The target is the bacterial cobalamin biosynthesis protein CbiX.

Target sequence: MARALIIVDHGSRRPEAHAHLLWIAEQVRQRAPELGVYVAHMELAEPSIDTAIDSCVKDGASEIQVHPLFLVPGHHLTQDIPALIQRSSERHPGVRIRMTDAVGSVADLADLILRTL

Starting nanobody, numbered sequentially rather than by an antibody scheme: DVQLVESGGGLVQPGGSLRLSCAYSGSIDNIFAFDWYRQAPGKERELVAGILGFGSGYADSTNYADSVKGRFTISRDSAKNTVYLQMNSLKPEDTAVYYCNAPELKPWRLRSYWGQGTQVTVSS

Predicted complex (target, then binder):
Amino acid sequence: MARALIIVDHGSRRPEAHAHLLWIAEQVRQRAPELGVYVAHMELAEPSIDTAIDSCVKDGASEIQVHPLFLVPGHHLTQDIPALIQRSSERHPGVRIRMTDAVGSVADLADLILRTL
Amino acid sequence: DVQLVESGGGLVQPGGSLRLSCAYSGSIDNIFAFDWYRQAPGKERELVAGILGFGSGYADSTNYADSVKGRFTISRDSAKNTVYLQMNSLKPEDTAVYYCNAPELKPWRLRSYWGQGTQVTVSS
């Protein structure tokens, strides 16, 4: 059974934003080598979440978790991503697709902030 | 394609030191990180150290497994296309095959290039 994680940011045309997302994704992969680690964007850059999900399935994933790399909740967390996941689940019966908590909503965020002092 | 070749392994007494080298070549323009992993007999491959961020506009950052912090140092020399792992205060538990790894996003998944591995044996 293959497990995939898709790390999602808002998207940007700036190369620096892409580089930062890759920097995060690699550190996650290092810590969880059993996961297939993918990236996606809500807009402005490839791939979309839909395309990333299709890639996960093509690579043999049976479980996909979509992690929003957002600090604050908004339409993407409450509406857009859940709707996308519903449609993608219909396209890929037999694959479990779920959204995780966003990075900004995890309790450990305060500890991370304090480490930067 | 990226090619990685490890060297510098060998037999060393406990408390000793070795420096591993990973020479890299090929289509390296999109490589943003190098990692060292190790695998002991009967165990799964585990991360030892990583160096990442070069070519990204960020300063390079390094990270280490808890079991090697303070004893091992990862570094790179871009002029020589080589990544190093300096291993000090070696213990029998460090005995493993050590692998160099480089991730690349392809197309939307991080995928790895691996070296062939180099054996490190720590024994009296």
């Amino acid at each position: 059974m293959a497990r995939a994680l898709i790390i999602v940011d808002h998207g940007s045309r700036r190369p620096e934003a892409h580089a930062h997302l890759l920097w995060i994704a690699e550190q996650v992969r290092q810590r969880a080598p059993e996961l297939g680690v993918y990236v996606a964007h809500m807009e402005l850059a490839e791939p979309s979440i839909d395309t990333a999900i299709d890639s996960c399935v093509k690579d043999g994933a049976s479980e996909i978790q979509v992690h929003p790399l957002f600090l604050v909740p908004g339409h993407h967390l409450t509406q857009d991503i859940p709707a996308l996941i519903q449609r993608s689940s219909e396209r890929h019966p037999g694959v479990r697709i779920r959204m995780t908590d966003a990075v900004g909503s995890v309790a450990d965020l305060a500890d991370l902030i304090l480490r930067t002092l | 394609d990226v090619q990685l070749v490890e060297s510098g392994g060998g037999l060393v007494q406990p408390g000793g030191s070795l420096r591993l080298s990973c020479a890299y070549s090929g289509s390296i323009d999109n490589i943003f990180a190098f990692d060292w992993y190790r695998q002991a007999p009967g165990k799964e491959r585990e991360l030892v150290a990583g160096i990442l961020g070069f070519g990204s506009g960020y300063a390079d950052s390094t990270n280490y497994a808890d079991s090697v912090k303070g004893r091992f140092t990862i570094s790179r020399d871009s002029a020589k296309n080589t990544v190093y792992l300096q291993m000090n205060s070696l213990k029998p538990e460090d005995t493993a095959v050590y692998y160099c790894n480089a991730p690349e996003l392809k197309p939307w998944r991080l995928r790895s290039y691996w070296g062939q591995g180099t054996q490190v044996t720590v024994s009296s």

Every structure and binding outcome here comes from computation, not from experiment.

The first variant makes two mutations in the binder's CDR1, Phe32Tyr and Asp35Tyr, and predicted affinity is far lower than for the starting design. Originally, Phe32 lies against target Leu22 and Glu26. Binder Asp35 forms a salt bridge with target Arg29 and a hydrogen bond to Gln30, though it also sits near the like-charged Glu26. The variant cannot be placed reliably on the target, so there are no new contacts to read. Replacing a small charged side chain with a bulky ring seems the harsher change, but either mutation could be responsible. The starting design remains the current lead.

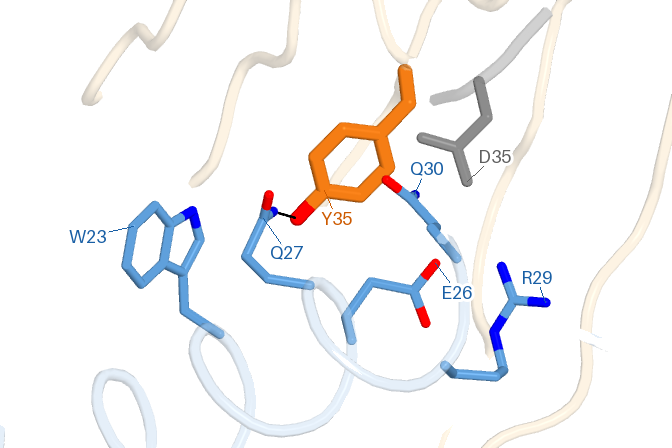
Binder Asp35Tyr with target Glu26, Arg29 and Gln30, showing the old side chain in gray, the new one in orange and target residues in blue. Throughout, dashed lines are the polar contacts of just the one model drawn; some don't hold up in repeat predictions, and the text doesn't count them.

Next come Leu52Phe in CDR2 and Trp108Ala in CDR3. The modelled interface improves, and this becomes the current lead. Binder Leu52 touched target Trp23 and Glu26, whereas Phe52 meets Ala19, His20 and Trp23, a helical patch that plausibly suits an aromatic ring. Binder Trp108 lay against target Glu46, Pro47 and Thr51. Ala108 contacts target Pro47 and Ala52 and keeps the backbone hydrogen bond to Val39, which needs no large side chain.

The binder also shifts. Its Leu47 and Asn63 reach target Trp23, and its Tyr37 replaces Leu47 against target Gln30, while its Asp35 loses the bonds to Arg29 and Gln30. The gain cannot be assigned to either mutation alone.

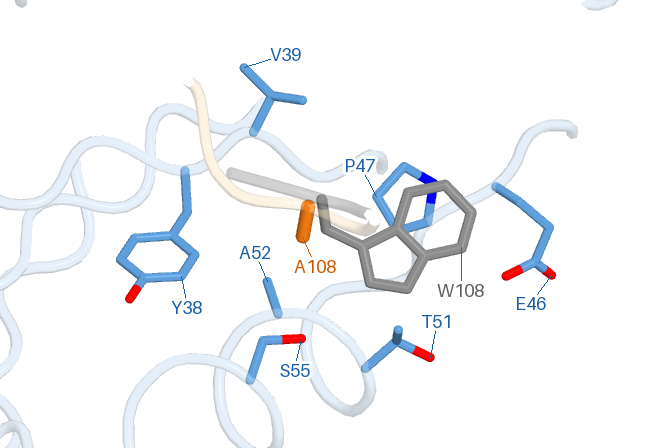
Binder Trp108Ala with target Val39, Glu46, Pro47, Thr51 and Ala52.

Adding Ala33Met and Asp35Tyr to CDR1 makes the modelled interface deteriorate sharply. In the current lead, both original residues touch target Trp23. The variant has no dependable binding geometry, perhaps because two larger side chains crowd the same indole ring. Neither is kept.

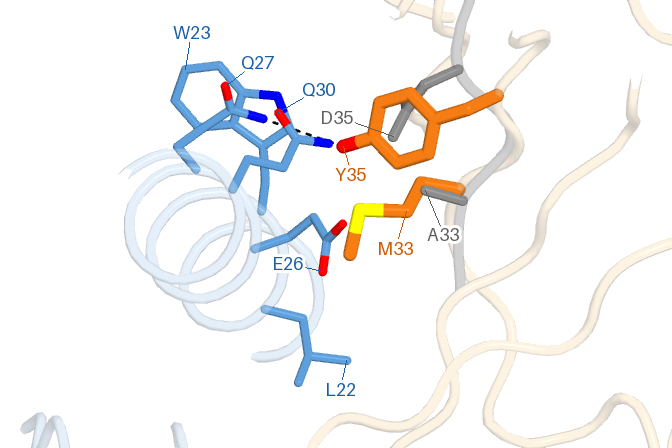
Binder Ala33Met and Asp35Tyr near target Leu22, Trp23, Glu26, Gln27 and Gln30.

With Asn30Gly and Asp35Tyr, predicted affinity is again far below that of the current lead. Binder Asn30, also in CDR1, has no consistent target contact, while Asp35 rests against target Trp23. No convincing complex emerges. Tyr35 has now accompanied three different partners with the same result, which makes it the likelier culprit.

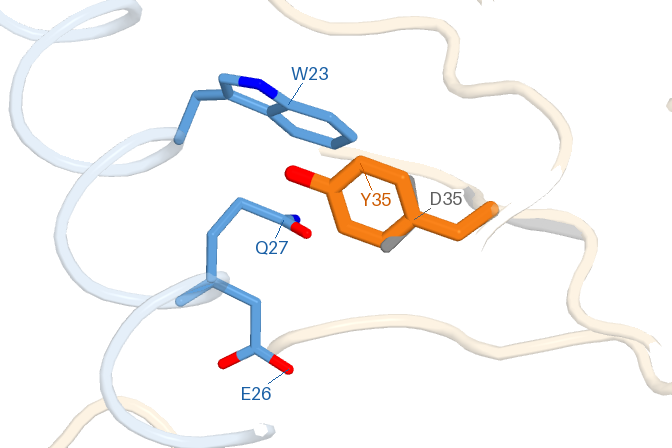
Binder Asp35Tyr, overlaid on the earlier pose, with target Trp23, Glu26 and Gln27.

The next variant combines Phe52Trp in CDR2 with Ser112Leu in CDR3, and its predicted affinity is lower. The nanobody adopts a different pose. Its residue 52 leaves target Ala19, His20 and Trp23 for Leu22, Ala25, Arg29 and Val37. Binder Ser112 had hydrogen-bonded to target Arg29, which a leucine side chain cannot do, and Leu112 ends up against target Pro15 and Glu16. The larger ring, the lost hydroxyl or both may disfavor the earlier arrangement. The current lead stands.

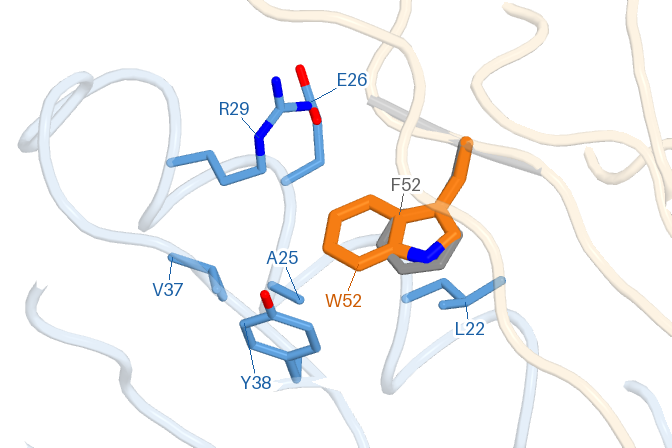
Binder Phe52Trp with target Leu22, Ala25, Arg29 and Val37, the old binder overlaid on the new pose.

Arg109Phe and Leu110Lys change neighboring CDR3 residues, and the modelled interface deteriorates severely. In the current lead, Arg109 lies along target Tyr38 and pairs with Asp59. Binder Leu110 contacts target Ala25, Glu26 and Tyr38 while its backbone hydrogen-bonds to Val37. The variant's position is too uncertain to interpret. Chemically, though, phenylalanine cannot keep the salt bridge, and lysine puts a charge where a hydrophobic side chain was packed. Both are dropped.

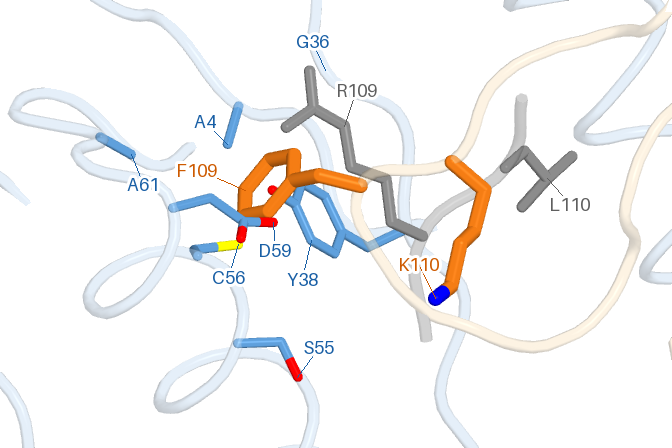
Binder Arg109Phe and Leu110Lys, overlaid on the earlier pose, with target Gly36, Tyr38, Ser55 and Asp59.

Pairing Tyr58Glu in CDR2 with Ala108Tyr in CDR3 gives much lower predicted affinity. Binder Tyr58 sits against target Glu16, so a glutamate there could be repelled. Tyr108 restores bulk where alanine fits beside target Pro47 and Ala52. Without a trustworthy pose these explanations cannot be separated, and size alone is an incomplete one, since the starting design accommodated Trp108. The current lead is unchanged.

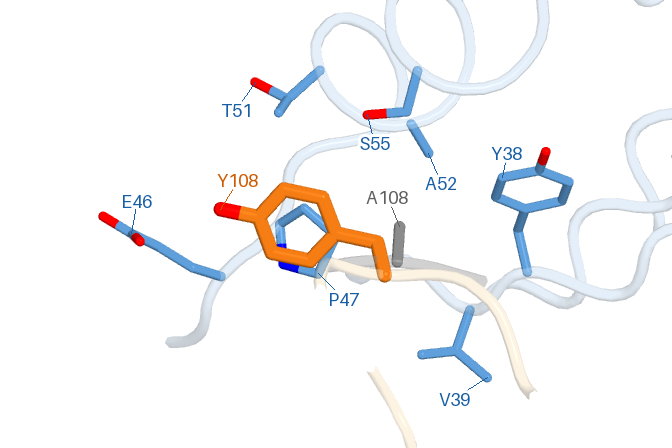
Binder Ala108Tyr with target Val39, Pro47, Thr51 and Ala52.

Two tryptophans are then tried, Phe52Trp in CDR2 and Leu105Trp in CDR3. Predicted affinity is far lower, and the variant is set aside. Binder Phe52 had met target Ala19, His20 and Trp23, and Leu105 had made an aliphatic contact with target Leu22 and Val39. The indoles may be too large for these sites, although no reliable complex is available to show it. Both variants containing Trp52 have fared worse than their parent.

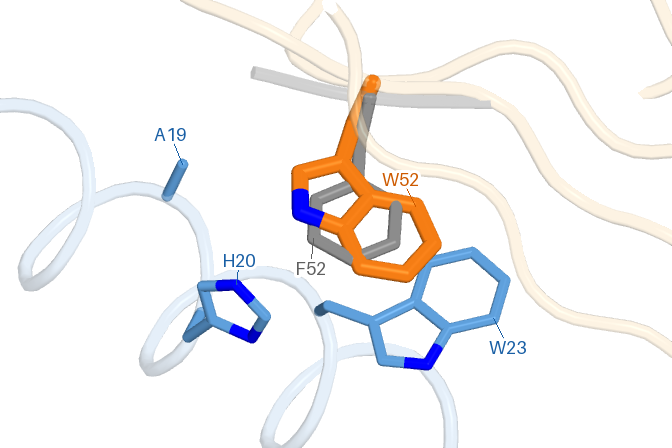
Binder Phe52Trp, overlaid on the earlier pose, with target Ala19, His20 and Trp23.

When Asp35Tyr is combined with Ala108Leu, the modelled interface deteriorates greatly. The current lead has Asp35 against target Trp23 and Ala108 against target Pro47 and Ala52, whereas the variant finds no well-defined placement. This fits the earlier Tyr35 results, so it says little about Leu108 itself. Neither mutation carries forward.

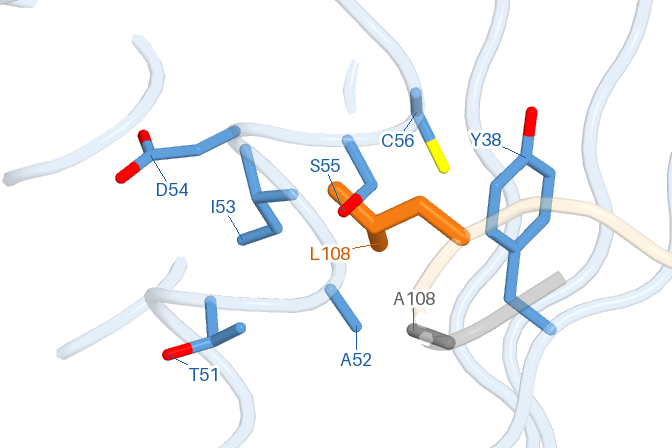
Binder Ala108Leu, overlaid on the earlier pose, with target Tyr38, Thr51, Ala52 and Ser55.

Asn30Gly in CDR1 is next paired with Gly53Pro in CDR2. Predicted affinity is higher, making this the current lead. Binder position 30 has no consistent target contact before or after. Gly53 only grazed target Ala19, and Pro53 has no stable partner.

The pose shifts, however. Binder Asp35 regains its salt bridge to target Arg29 and its hydrogen bond to Gln30. Binder Leu47 returns from target Trp23 to Gln30, while binder Tyr37 and Phe52 lose touch with target Gln30 and His20, respectively. Direct contacts at the mutated sites do not explain the gain. Glycine loosens a backbone and proline restricts it, so altered loop shape is a reasonable guess. Gly30 is evidently tolerated here, which strengthens the case against its earlier partner, Tyr35.

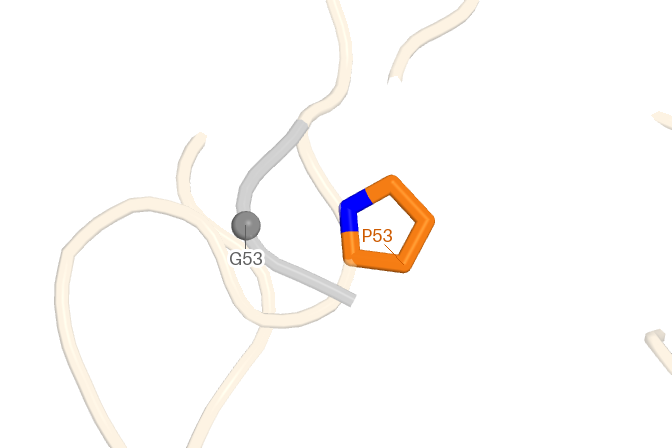
Binder Gly53Pro, with the old binder overlaid on the new pose and no target residue near enough to draw.

In CDR3, Pro107Ile and Ala108Val together leave predicted affinity far lower. Binder Pro107 only brushes target Pro47 and Ser55, but its ring may shape the loop so that Ala108 can hydrogen-bond to the backbone of target Val39. Two adjacent beta-branched residues could disturb that geometry or crowd target Pro47 and Ala52. This remains inference, as the variant has no credible docked arrangement. The current lead stays.

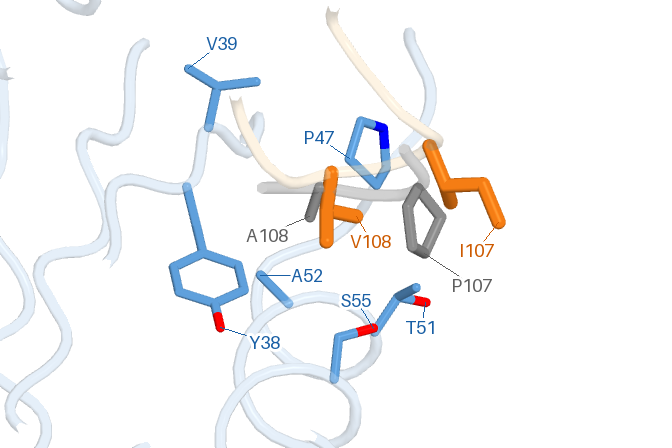
Binder Pro107Ile and Ala108Val with target Val39, Pro47, Ala52 and Ser55.

Another variant carries Ala33Ser in CDR1 and Gly55Asn in CDR2. The modelled interface deteriorates drastically, and both are discarded. Binder Ala33 makes only glancing contact with target Glu26, as Gly55 does with target Ala19, His20 and Trp23. Such light contacts do not explain why the variant lacks a reliable pose. Space may be tight, or the loop may depend on glycine's backbone freedom.

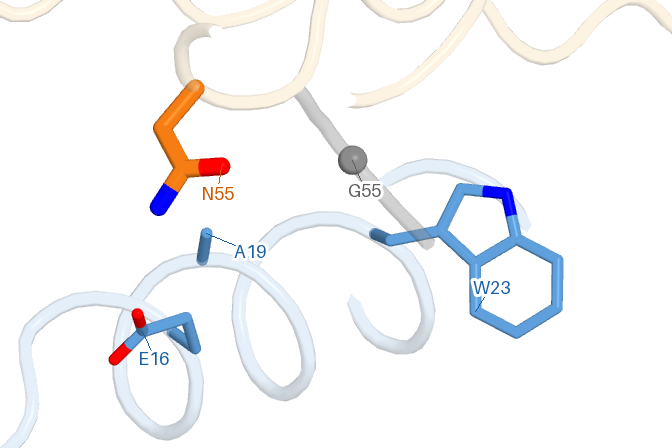
Binder Gly55Asn, overlaid on the earlier pose, with target Glu16, Ala19 and Trp23.

For Pro103Ala with Leu105Asp, both in CDR3, predicted affinity is lower. Ala103 retains proline's contact with target Glu26. Binder Asp105 still touches target Leu22 and gains a hydrogen bond to His18, but loses leucine's contact with Val39. Elsewhere, binder Tyr37 picks up target Gln30, and binder Asp35 loses its salt bridge to Arg29. The new hydrogen bond probably fails to repay the cost of putting a carboxylate on a hydrophobic patch, though removing the proline may also matter. The current lead is retained.

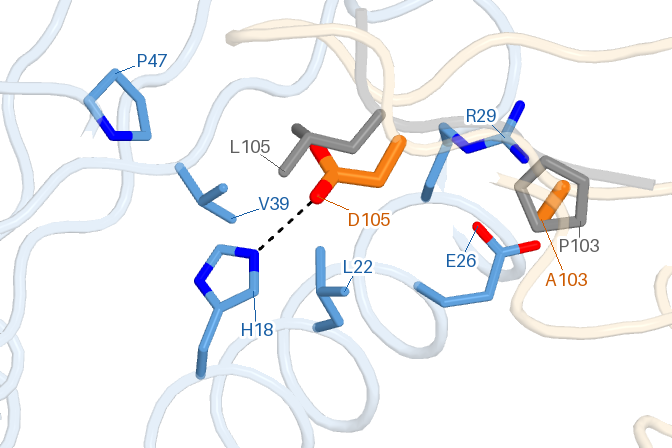
Binder Pro103Ala and Leu105Asp with target His18, Leu22, Glu26 and Val39.

Phe32Tyr in CDR1 and Phe52Met in CDR2 come next, and the modelled interface deteriorates steeply. In the current lead, Phe32 covers target Leu22 and Glu26, and Phe52 covers Trp23 and Glu26 on the same helix. The variant cannot be positioned with confidence and is dropped. An added hydroxyl may be awkward to bury, and flexible methionine lacks a flat aromatic face. Both Tyr32 variants have done poorly, but neither isolates that mutation.

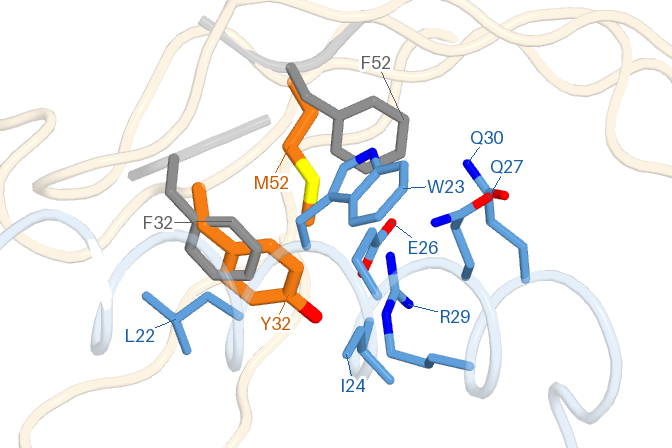
Binder Phe32Tyr and Phe52Met, overlaid on the earlier pose, with target Leu22, Trp23 and Glu26.

With Asp35Gln in CDR1 and Leu110Ile in CDR3, predicted affinity is higher, and both are kept. Gln35 gives up the salt bridge to target Arg29 but still hydrogen-bonds to Gln30. It also touches and hydrogen-bonds to target Glu26, where aspartate had faced a like charge. Binder Ile110 keeps the contacts with target Ala25 and Arg29 and the backbone bond to Val37, but no longer touches Glu26. Binder Asn101 loses its hydrogen bond to target Arg29. Turning a repulsion into a hydrogen bond is an appealing explanation, although isoleucine's share cannot be separated out.

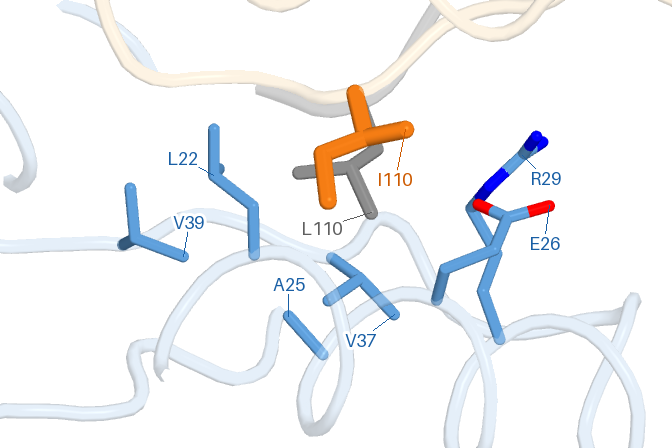
Binder Leu110Ile with target Ala25, Glu26, Arg29 and Val37.

That variant is the best overall, carrying Asn30Gly, Asp35Gln, Leu52Phe, Gly53Pro, Trp108Ala and Leu110Ile. Its predicted affinity is far higher than the starting design's, and its interface is modelled with confidence.

Final sequence: DVQLVESGGGLVQPGGSLRLSCAYSGSIDGIFAFQWYRQAPGKERELVAGIFPFGSGYADSTNYADSVKGRFTISRDSAKNTVYLQMNSLKPEDTAVYYCNAPELKPARIRSYWGQGTQVTVSS

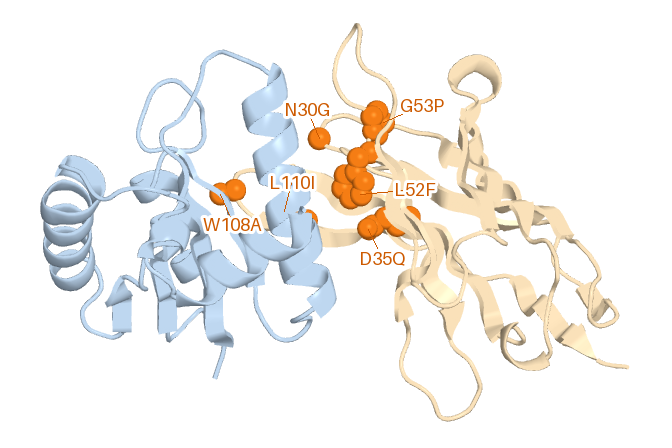
The whole final complex, with the target in pale blue, the binder in pale orange and side chains that differ from the start as orange spheres.

Against CbiX, the predictions favor a CDR3 that pairs with the target's strand, through backbone hydrogen bonds from binder positions 108 and 110 to target Val39 and Val37. The favored combination has a small alanine at 108, an aliphatic residue at 110 against target Ala25 and Arg29, and leucine at 105 over target Leu22 and Val39. Binder Arg109 and Arg111 supply positive charge for target Asp59, while binder Ser112 offers a hydrogen bond to target Arg29.

Along the target's helix, the predictions favor binder phenylalanines at 32, 52 and 54, covering target Ala19, Leu22, Trp23 and Glu26, with binder Tyr58 meeting target Glu16. At binder position 35, a neutral amide can bond to both Glu26 and Gln30 of the target. Binder Gly30 and Pro53 come as a pair and appear to help indirectly.

The clearest thing to avoid is tyrosine at binder position 35, followed by tryptophan at 52 and tyrosine at 32. Variants that enlarge Ala108, put charge at 105 or 110, or alter the small Ala33 and Gly55 also have lower predicted affinity. Since every mutation comes with a partner, treat these as tendencies rather than single-residue rules.